# Editing an antibody Fv against a polyketide cyclase

## The starting design and how it sat

The starting design was an antibody Fv modelled against a polyketide cyclase from Pseudomonadota, where it lay across a largely hydrophobic surface with a polar edge. All structures and outcomes here came from computation, and none was measured in an experiment.

Target sequence: MKEETTFDFNMSALRVWSLISDLRGYARWHPIYRIAGDAERGAEMDVTWLLFKGDRKMTTQMVINRLTKPQLIGWQMGVKGFLTFDERYEIEPIANGVSIHHSVECRGIIGGLVGRMMRKGLRRTMRVQDAAFLALLRRQSRLPGRSMRHHRRPIKPPPPPPGAAND

Starting design: VH: QVQLVQSGAEVKKPGASVKVSCKAFGYTSTPYNIHWVRQAPGQGLEWVGWIFTPGGVTNYAQKFQGRVTMTRDTSISTAYMELSRLRSDDTAVYYCARSPLLPPSFQIWGQGTMVTVSS VL: DIQMTQSPSSVSASVGDRVTIACRASESVSKYLNWYQQRPGKAPQLLIYAANNLQSGVPSRFSGSGSGTDFTLTINSLQPEDFATYYCQQTRQMPFTFGGGTKLEIK

The prefixes H: and L: mark the binder's heavy and light chains, and unprefixed residues belong to the target. Numbering runs sequentially along each chain, without an antibody scheme.

In CDR-H2, H:Trp50 lay against target Phe82, Ile109 and Ile110, while H:Phe52 covered the helical residues Ile110, Leu113, Val114 and Met117. From CDR-H3, H:Leu102 reached Gly78, Val79, Leu83 and Phe85. The light chain met the polar edge, where L:Ser30 hydrogen-bonded to Glu44 and L:Lys31 formed a salt bridge with Asp46.

Each mutant was built on, and compared with, the best design so far, called the reference.

## Mutant 1: H:Val57→Thr and L:Tyr49→Thr

H:Val57 in CDR-H2 rested on target Ile109 and Ile110, and the framework residue L:Tyr49 grazed Thr59. With threonine at both positions, the mutant ranked higher and became the reference.

H:Thr57, similar in shape to valine, kept both isoleucine contacts. L:Thr49 had no stable partner on the target, and H:Pro104 gained packing against Phe82. Because the edits came together, neither could be credited alone.

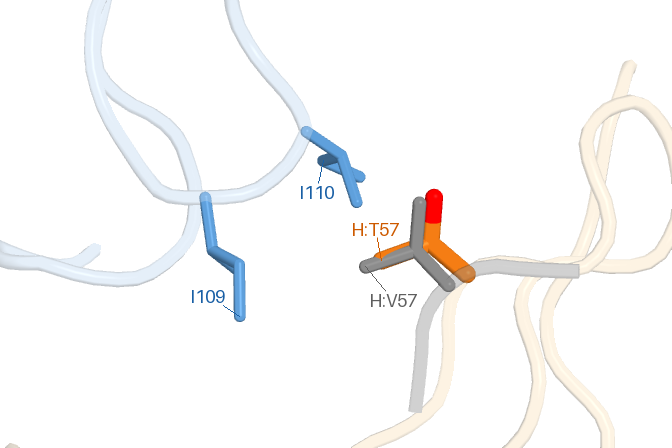
H:Val57→Thr beside target Ile109 and Ile110, with the old side chain in gray, the new one in orange and the target residues in blue. Throughout, dashed lines are the polar contacts of just the one model drawn; the description keeps to bonds found in a majority of the models.

## Mutant 2: L:Phe96→Tyr

This edit added a hydroxyl to L:Phe96, a CDR-L3 residue in light contact with target Val79 and Phe82. The calculation strongly disfavored it, and phenylalanine stayed.

The mutant could not be placed reliably on the target. One possible reason was that the hydroxyl entered a hydrophobic space with no hydrogen-bonding partner.

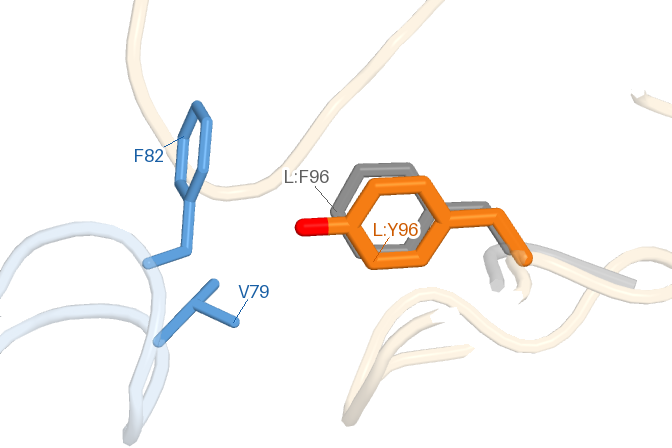
L:Phe96→Tyr laid onto the reference pose, with target Val79 and Phe82.

## Mutant 3: H:Thr58→Tyr

H:Thr58 in CDR-H2 only brushed target Ile109. With tyrosine there, the design ranked far lower and was set aside.

No dependable pose emerged. Exchanging a small, branched side chain for a large ring may have disturbed the segment that presented H:Thr57 to the target.

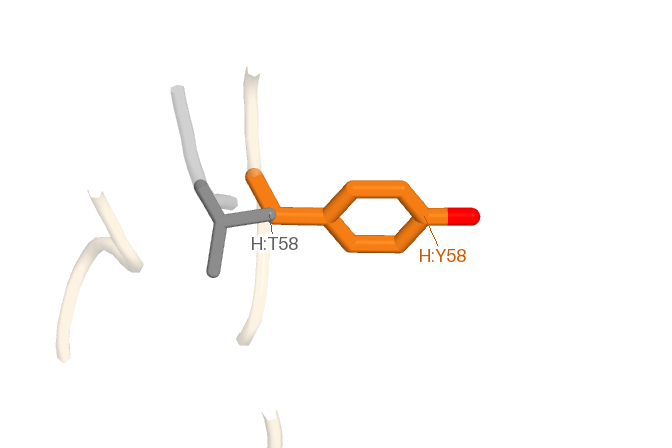
H:Thr58→Tyr, with no target residue close enough to be drawn.

## Mutant 4: H:Ser29→Asp

Aspartate brought a negative charge to CDR-H1, replacing a serine with no persistent target contact. The modelled interaction got stronger, and the edit was carried forward.

H:Asp29 also lacked a steady partner in this model. Elsewhere, L:Tyr32 switched its hydrogen bond from the backbone of Gly78 to that of Gln61, L:Ser30 lost its bond to Glu44, and H:Pro104 lost its packing against Phe82. These shifts did not explain the gain, although longer-range electrostatics may have contributed.

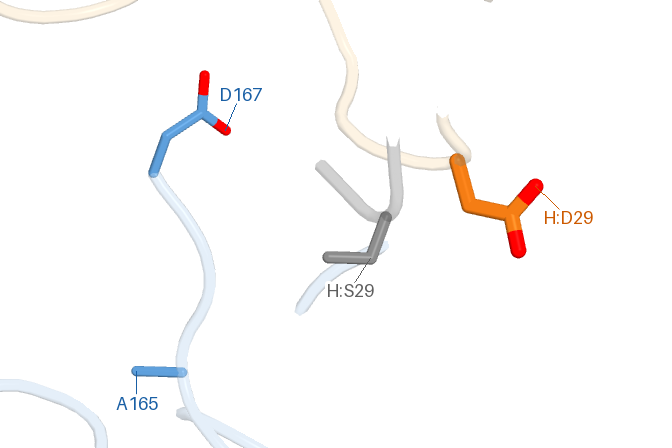
H:Ser29→Asp with target Ala165 and Asp167.

## Mutant 5: H:Phe52→Trp and H:Leu101→Tyr

Both edits enlarged hydrophobic contact residues. H:Phe52 covered the target helix at Ile110, Leu113, Val114 and Met117, and H:Leu101 now touched Leu83 and Ile110. The pair ranked far below the reference and was dropped.

The predicted complex was too uncertain to read contacts from. Either larger ring could have crowded the helix, but their effects could not be separated.

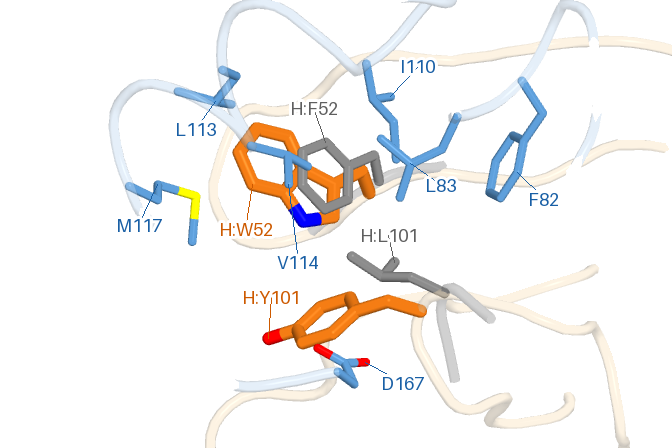
H:Phe52→Trp and H:Leu101→Tyr laid onto the reference pose, with target residues including Leu83, Ile110, Leu113, Val114 and Met117.

## Mutant 6: H:Leu101→Trp

Here H:Leu101, lying against target Leu83 and Ile110, was changed alone. Tryptophan was heavily disfavored by the calculation, so leucine remained.

Again the binder had no well-defined placement. Since tryptophan is also hydrophobic, the likelier problem was size or shape: a broad, rigid indole may not have fitted where leucine did.

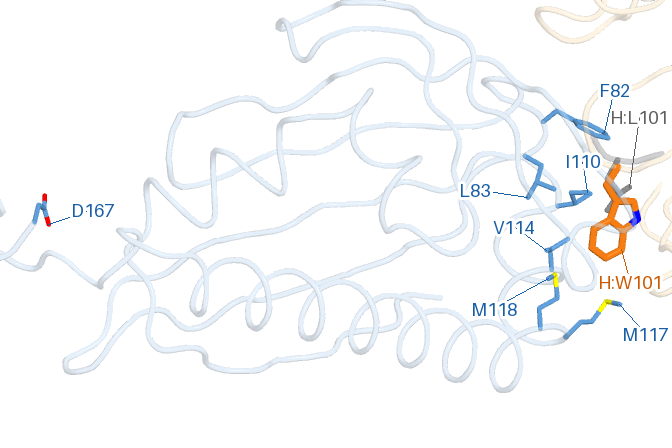
H:Leu101→Trp with target residues including Phe82, Leu83, Ile110, Val114, Met117 and Met118.

## Mutant 7: H:Leu101→Lys and L:Thr91→Asp

These edits put a positive charge where H:Leu101 met target Leu83 and Ile110, and a negative one where L:Thr91 grazed Val79. The modelled interaction got much weaker, and neither was kept.

No trustworthy pose was obtained. Burying charge against nonpolar side chains costs hydration with little in return, and that penalty could have applied at either site.

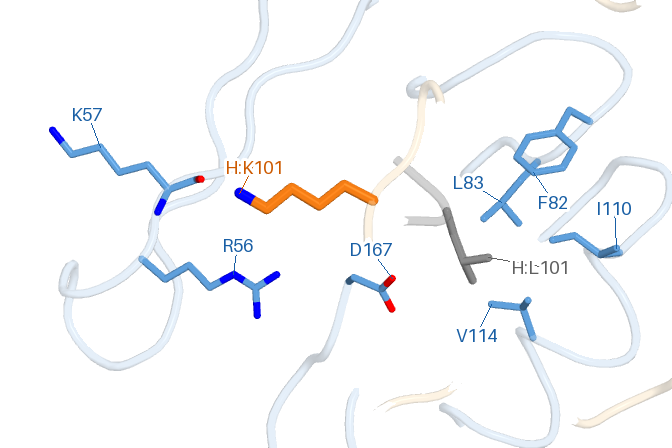
H:Leu101→Lys laid onto the reference pose, with target residues including Phe82, Leu83, Ile110 and Val114.

## Mutant 8: H:Pro100→His

H:Pro100 in CDR-H3 made no lasting contact with the target. The histidine mutant ranked lower, leaving the reference unchanged.

Histidine found no partner either. H:Asn33 lost packing against Phe82 and H:Leu101 against Ile110, while CDR-L1 gained contacts with Glu44, Gln61 and the Gly78 backbone. Proline restricts backbone motion, so it may have helped position the neighbouring leucines.

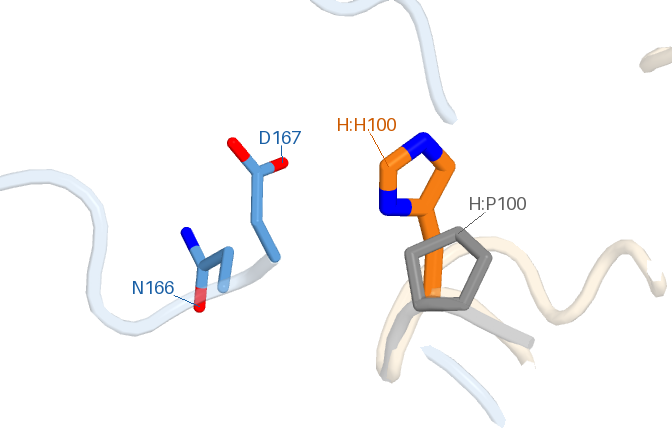
H:Pro100→His with target Asn166 and Asp167.

## Mutant 9: L:Arg92→Gly

L:Arg92 in CDR-L3 formed a salt bridge with target Glu44 and leaned on Gln61. Removing its side chain was favored by the calculation, and this mutant became the reference.

L:Gly92 only skimmed Val79 and Lys80. However, L:Ser30 regained its hydrogen bond to Glu44, and both L:Ser30 and L:Lys31 gained packing against Gln61. The arginine had probably competed with CDR-L1 for these partners, so its salt bridge may have displaced more useful contacts.

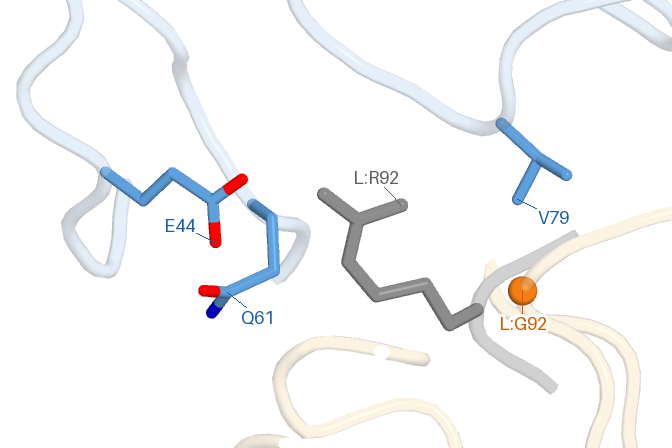
L:Arg92→Gly with target Glu44, Gln61 and Val79.

## Mutant 10: L:Thr91→Met

L:Thr91, in marginal contact with target Val79, was exchanged for the longer methionine. The result ranked far lower, and threonine was retained.

The prediction gave no reliable arrangement of the complex. Methionine should suit a valine neighbour chemically, so a lack of room or a disturbed CDR-L3 seemed more plausible than a mismatch in polarity.

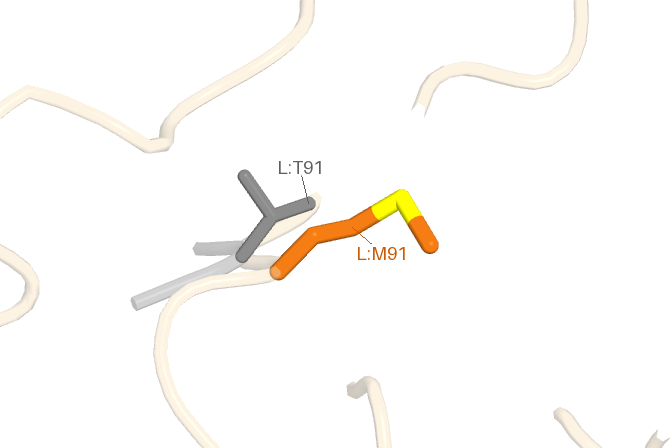
L:Thr91→Met, with no target residue near enough to be shown.

## Mutant 11: H:Asn33→Gly and H:Asn59→Ile

Both asparagines touched the target lightly, H:Asn33 at Phe82 and H:Asn59 at Ile109. Together the edits made the modelled interaction much weaker, and they were discarded.

H:Ile59 packed against Ile109, but H:Trp50 and H:Thr57 both lost that contact, and H:Gly33 had no steady hold on the target. The isoleucine may have displaced its neighbours, or the glycine may have removed support beside H:Trp50.

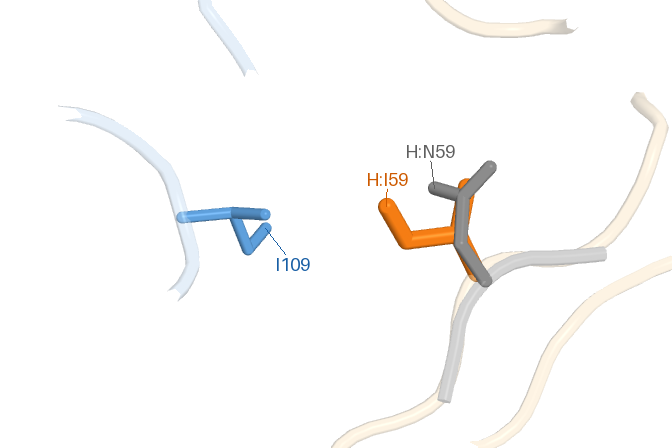
H:Asn59→Ile with target Ile109.

## Mutant 12: L:Gly92→Met

Methionine put a long, uncharged side chain where L:Gly92 skimmed target Val79 and Lys80. It was strongly disfavored by the calculation, and glycine stayed.

L:Met92 made only glancing contacts with Gln61, Val79 and Lys80. L:Phe96 gained packing against Phe82, but L:Ser30 lost Glu44 and Gln61, and H:Pro104 lost Val79. Taken with the arginine result, this suggested that bulk here interfered with CDR-L1 regardless of charge.

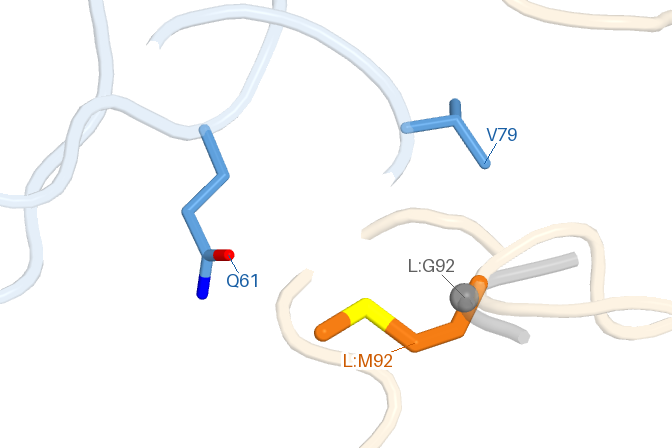
L:Gly92→Met with target Gln61 and Val79.

## Mutant 13: H:Tyr32→Ser

H:Tyr32 in CDR-H1 had no consistent target contact. Shortening it to serine ranked the design far lower, so the reference stood.

Serine likewise made no steady contact. H:Leu101 lost Ile110 and H:Asn59 gained Ile109, changes that hardly accounted for so large a drop. The ring may have braced the heavy-chain loops from within the binder.

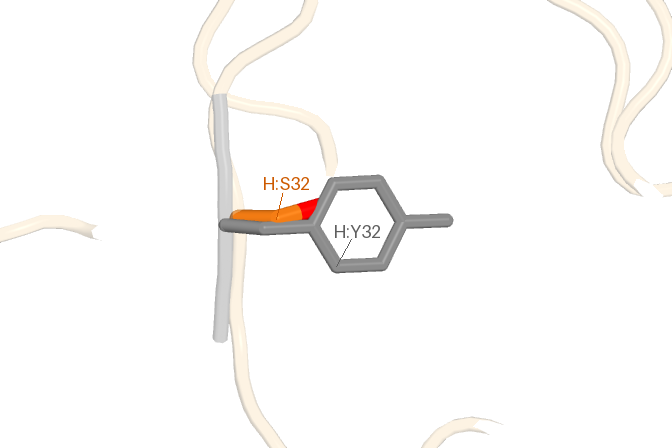
H:Tyr32→Ser, with no target residue within drawing distance.

## Mutant 14: H:Leu102→Phe

H:Leu102 was nestled among target Thr60, Gly78, Val79, Leu83 and Phe85. With phenylalanine, the modelled interaction became far weaker, and the edit was not kept.

The mutant's position on the target was uncertain. A site that enclosed leucine so closely probably could not accept a larger, flat ring.

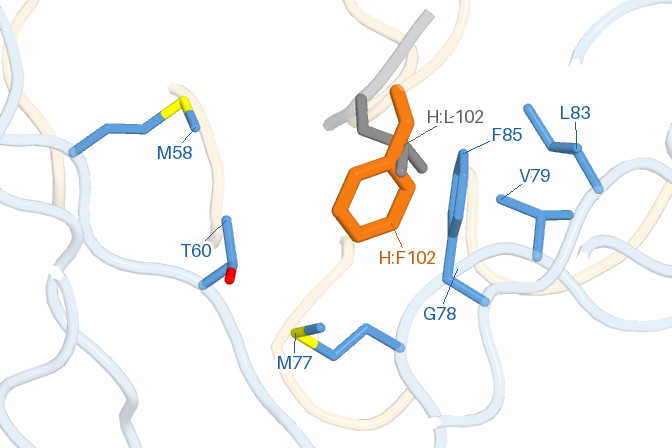
H:Leu102→Phe with target Met58, Thr60, Met77, Gly78, Val79, Leu83 and Phe85.

## Mutant 15: H:Asp29→Ser and L:Gly92→Lys

H:Asp29, which had no stable target contact, reverted to serine, while lysine replaced L:Gly92 beside Val79 and Lys80. This combination ranked far lower and was set aside.

H:Ser29 remained without a partner. L:Lys92 merely brushed Glu44, Val79 and Lys80, and L:Lys31 lost packing against Asp46. Both edits may have contributed, since earlier single edits had favored aspartate at the first site and glycine over long side chains at the second.

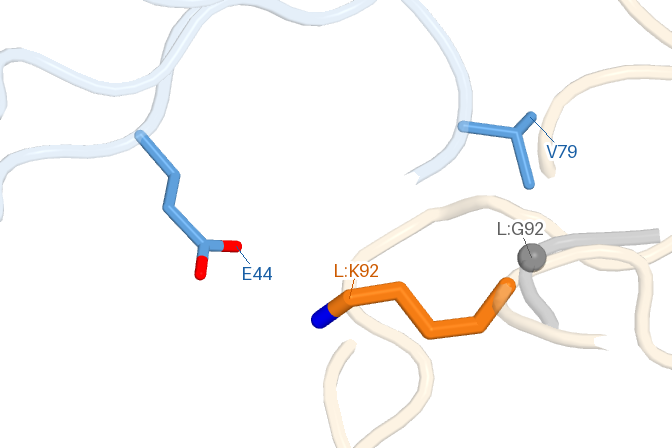
L:Gly92→Lys with target Glu44 and Val79.

## Mutant 16: H:Asn33→Val

H:Asn33, at the fringe of target Phe82, was changed to valine. The modelled interaction got stronger, and the mutant became the reference.

H:Val33 still touched Phe82 only lightly, and H:Leu101 lost its packing against Ile110, so the contacts left the gain unexplained. A compact nonpolar side chain may have suited the aromatic neighbour better than a polar amide did.

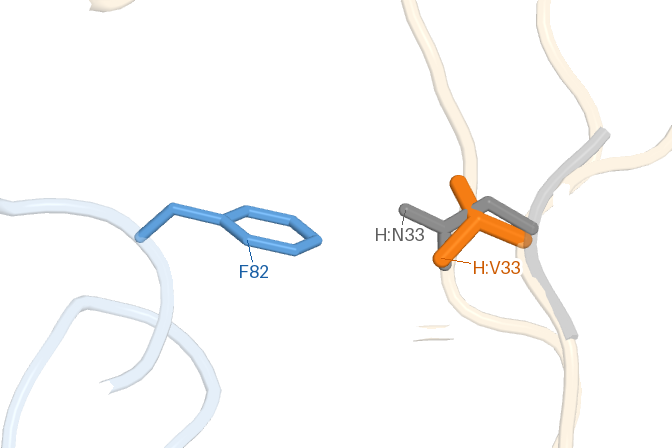
H:Asn33→Val with target Phe82.

## The final design

Mutant 16 was the best design overall, ranking far higher than the start, with a confidently predicted interface. It carried H:Ser29→Asp, H:Asn33→Val, H:Val57→Thr, L:Tyr49→Thr and L:Arg92→Gly. In its model, H:Asp29 formed a salt bridge with target Arg56. That offered a possible reason for the aspartate's benefit, though the contact had not been steady in earlier models.

Final design: VH: QVQLVQSGAEVKKPGASVKVSCKAFGYTDTPYVIHWVRQAPGQGLEWVGWIFTPGGTTNYAQKFQGRVTMTRDTSISTAYMELSRLRSDDTAVYYCARSPLLPPSFQIWGQGTMVTVSS VL: DIQMTQSPSSVSASVGDRVTIACRASESVSKYLNWYQQRPGKAPQLLITAANNLQSGVPSRFSGSGSGTDFTLTINSLQPEDFATYYCQQTGQMPFTFGGGTKLEIK

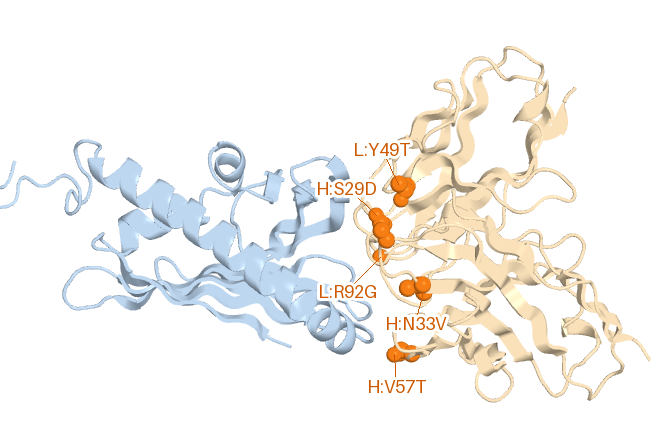
The whole final complex, with the target in pale blue, the binder in pale orange and the side chains that differ from the start as orange spheres.

## What this target wanted from a binder

The predictions favored a closely fitted hydrophobic centre. Aromatic H:Trp50 and H:Phe52 covered target Phe82 and the surface from Ile109 to Val114, flanked by H:Thr57 at Ile109 and by H:Pro31 and H:Pro54 at Met117. Aliphatic H:Leu101, H:Leu102 and H:Pro104 engaged the stretch from Gly78 to Phe85, with L:Met94 and a small nonpolar H:Val33 beside Phe82.

At the polar edge, they favored hydrogen-bond donors and a positive charge: L:Ser30 for Glu44, L:Lys31 for Asp46, and L:Tyr32 for the backbones of Gln61 and Gly78. L:Gly92 appeared to leave these residues room. On the heavy chain, they preferred acidic H:Asp29, near Arg56.

The calculation disfavored large rings in place of the CDR-H3 leucines or H:Thr58, a hydroxyl on L:Phe96, and long side chains in place of L:Thr91 or L:Gly92. It also disfavored the pair of charges introduced at the hydrophobic centre. Finally, it favored keeping H:Tyr32 and H:Pro100, which made no steady target contact but probably shaped the loops that did.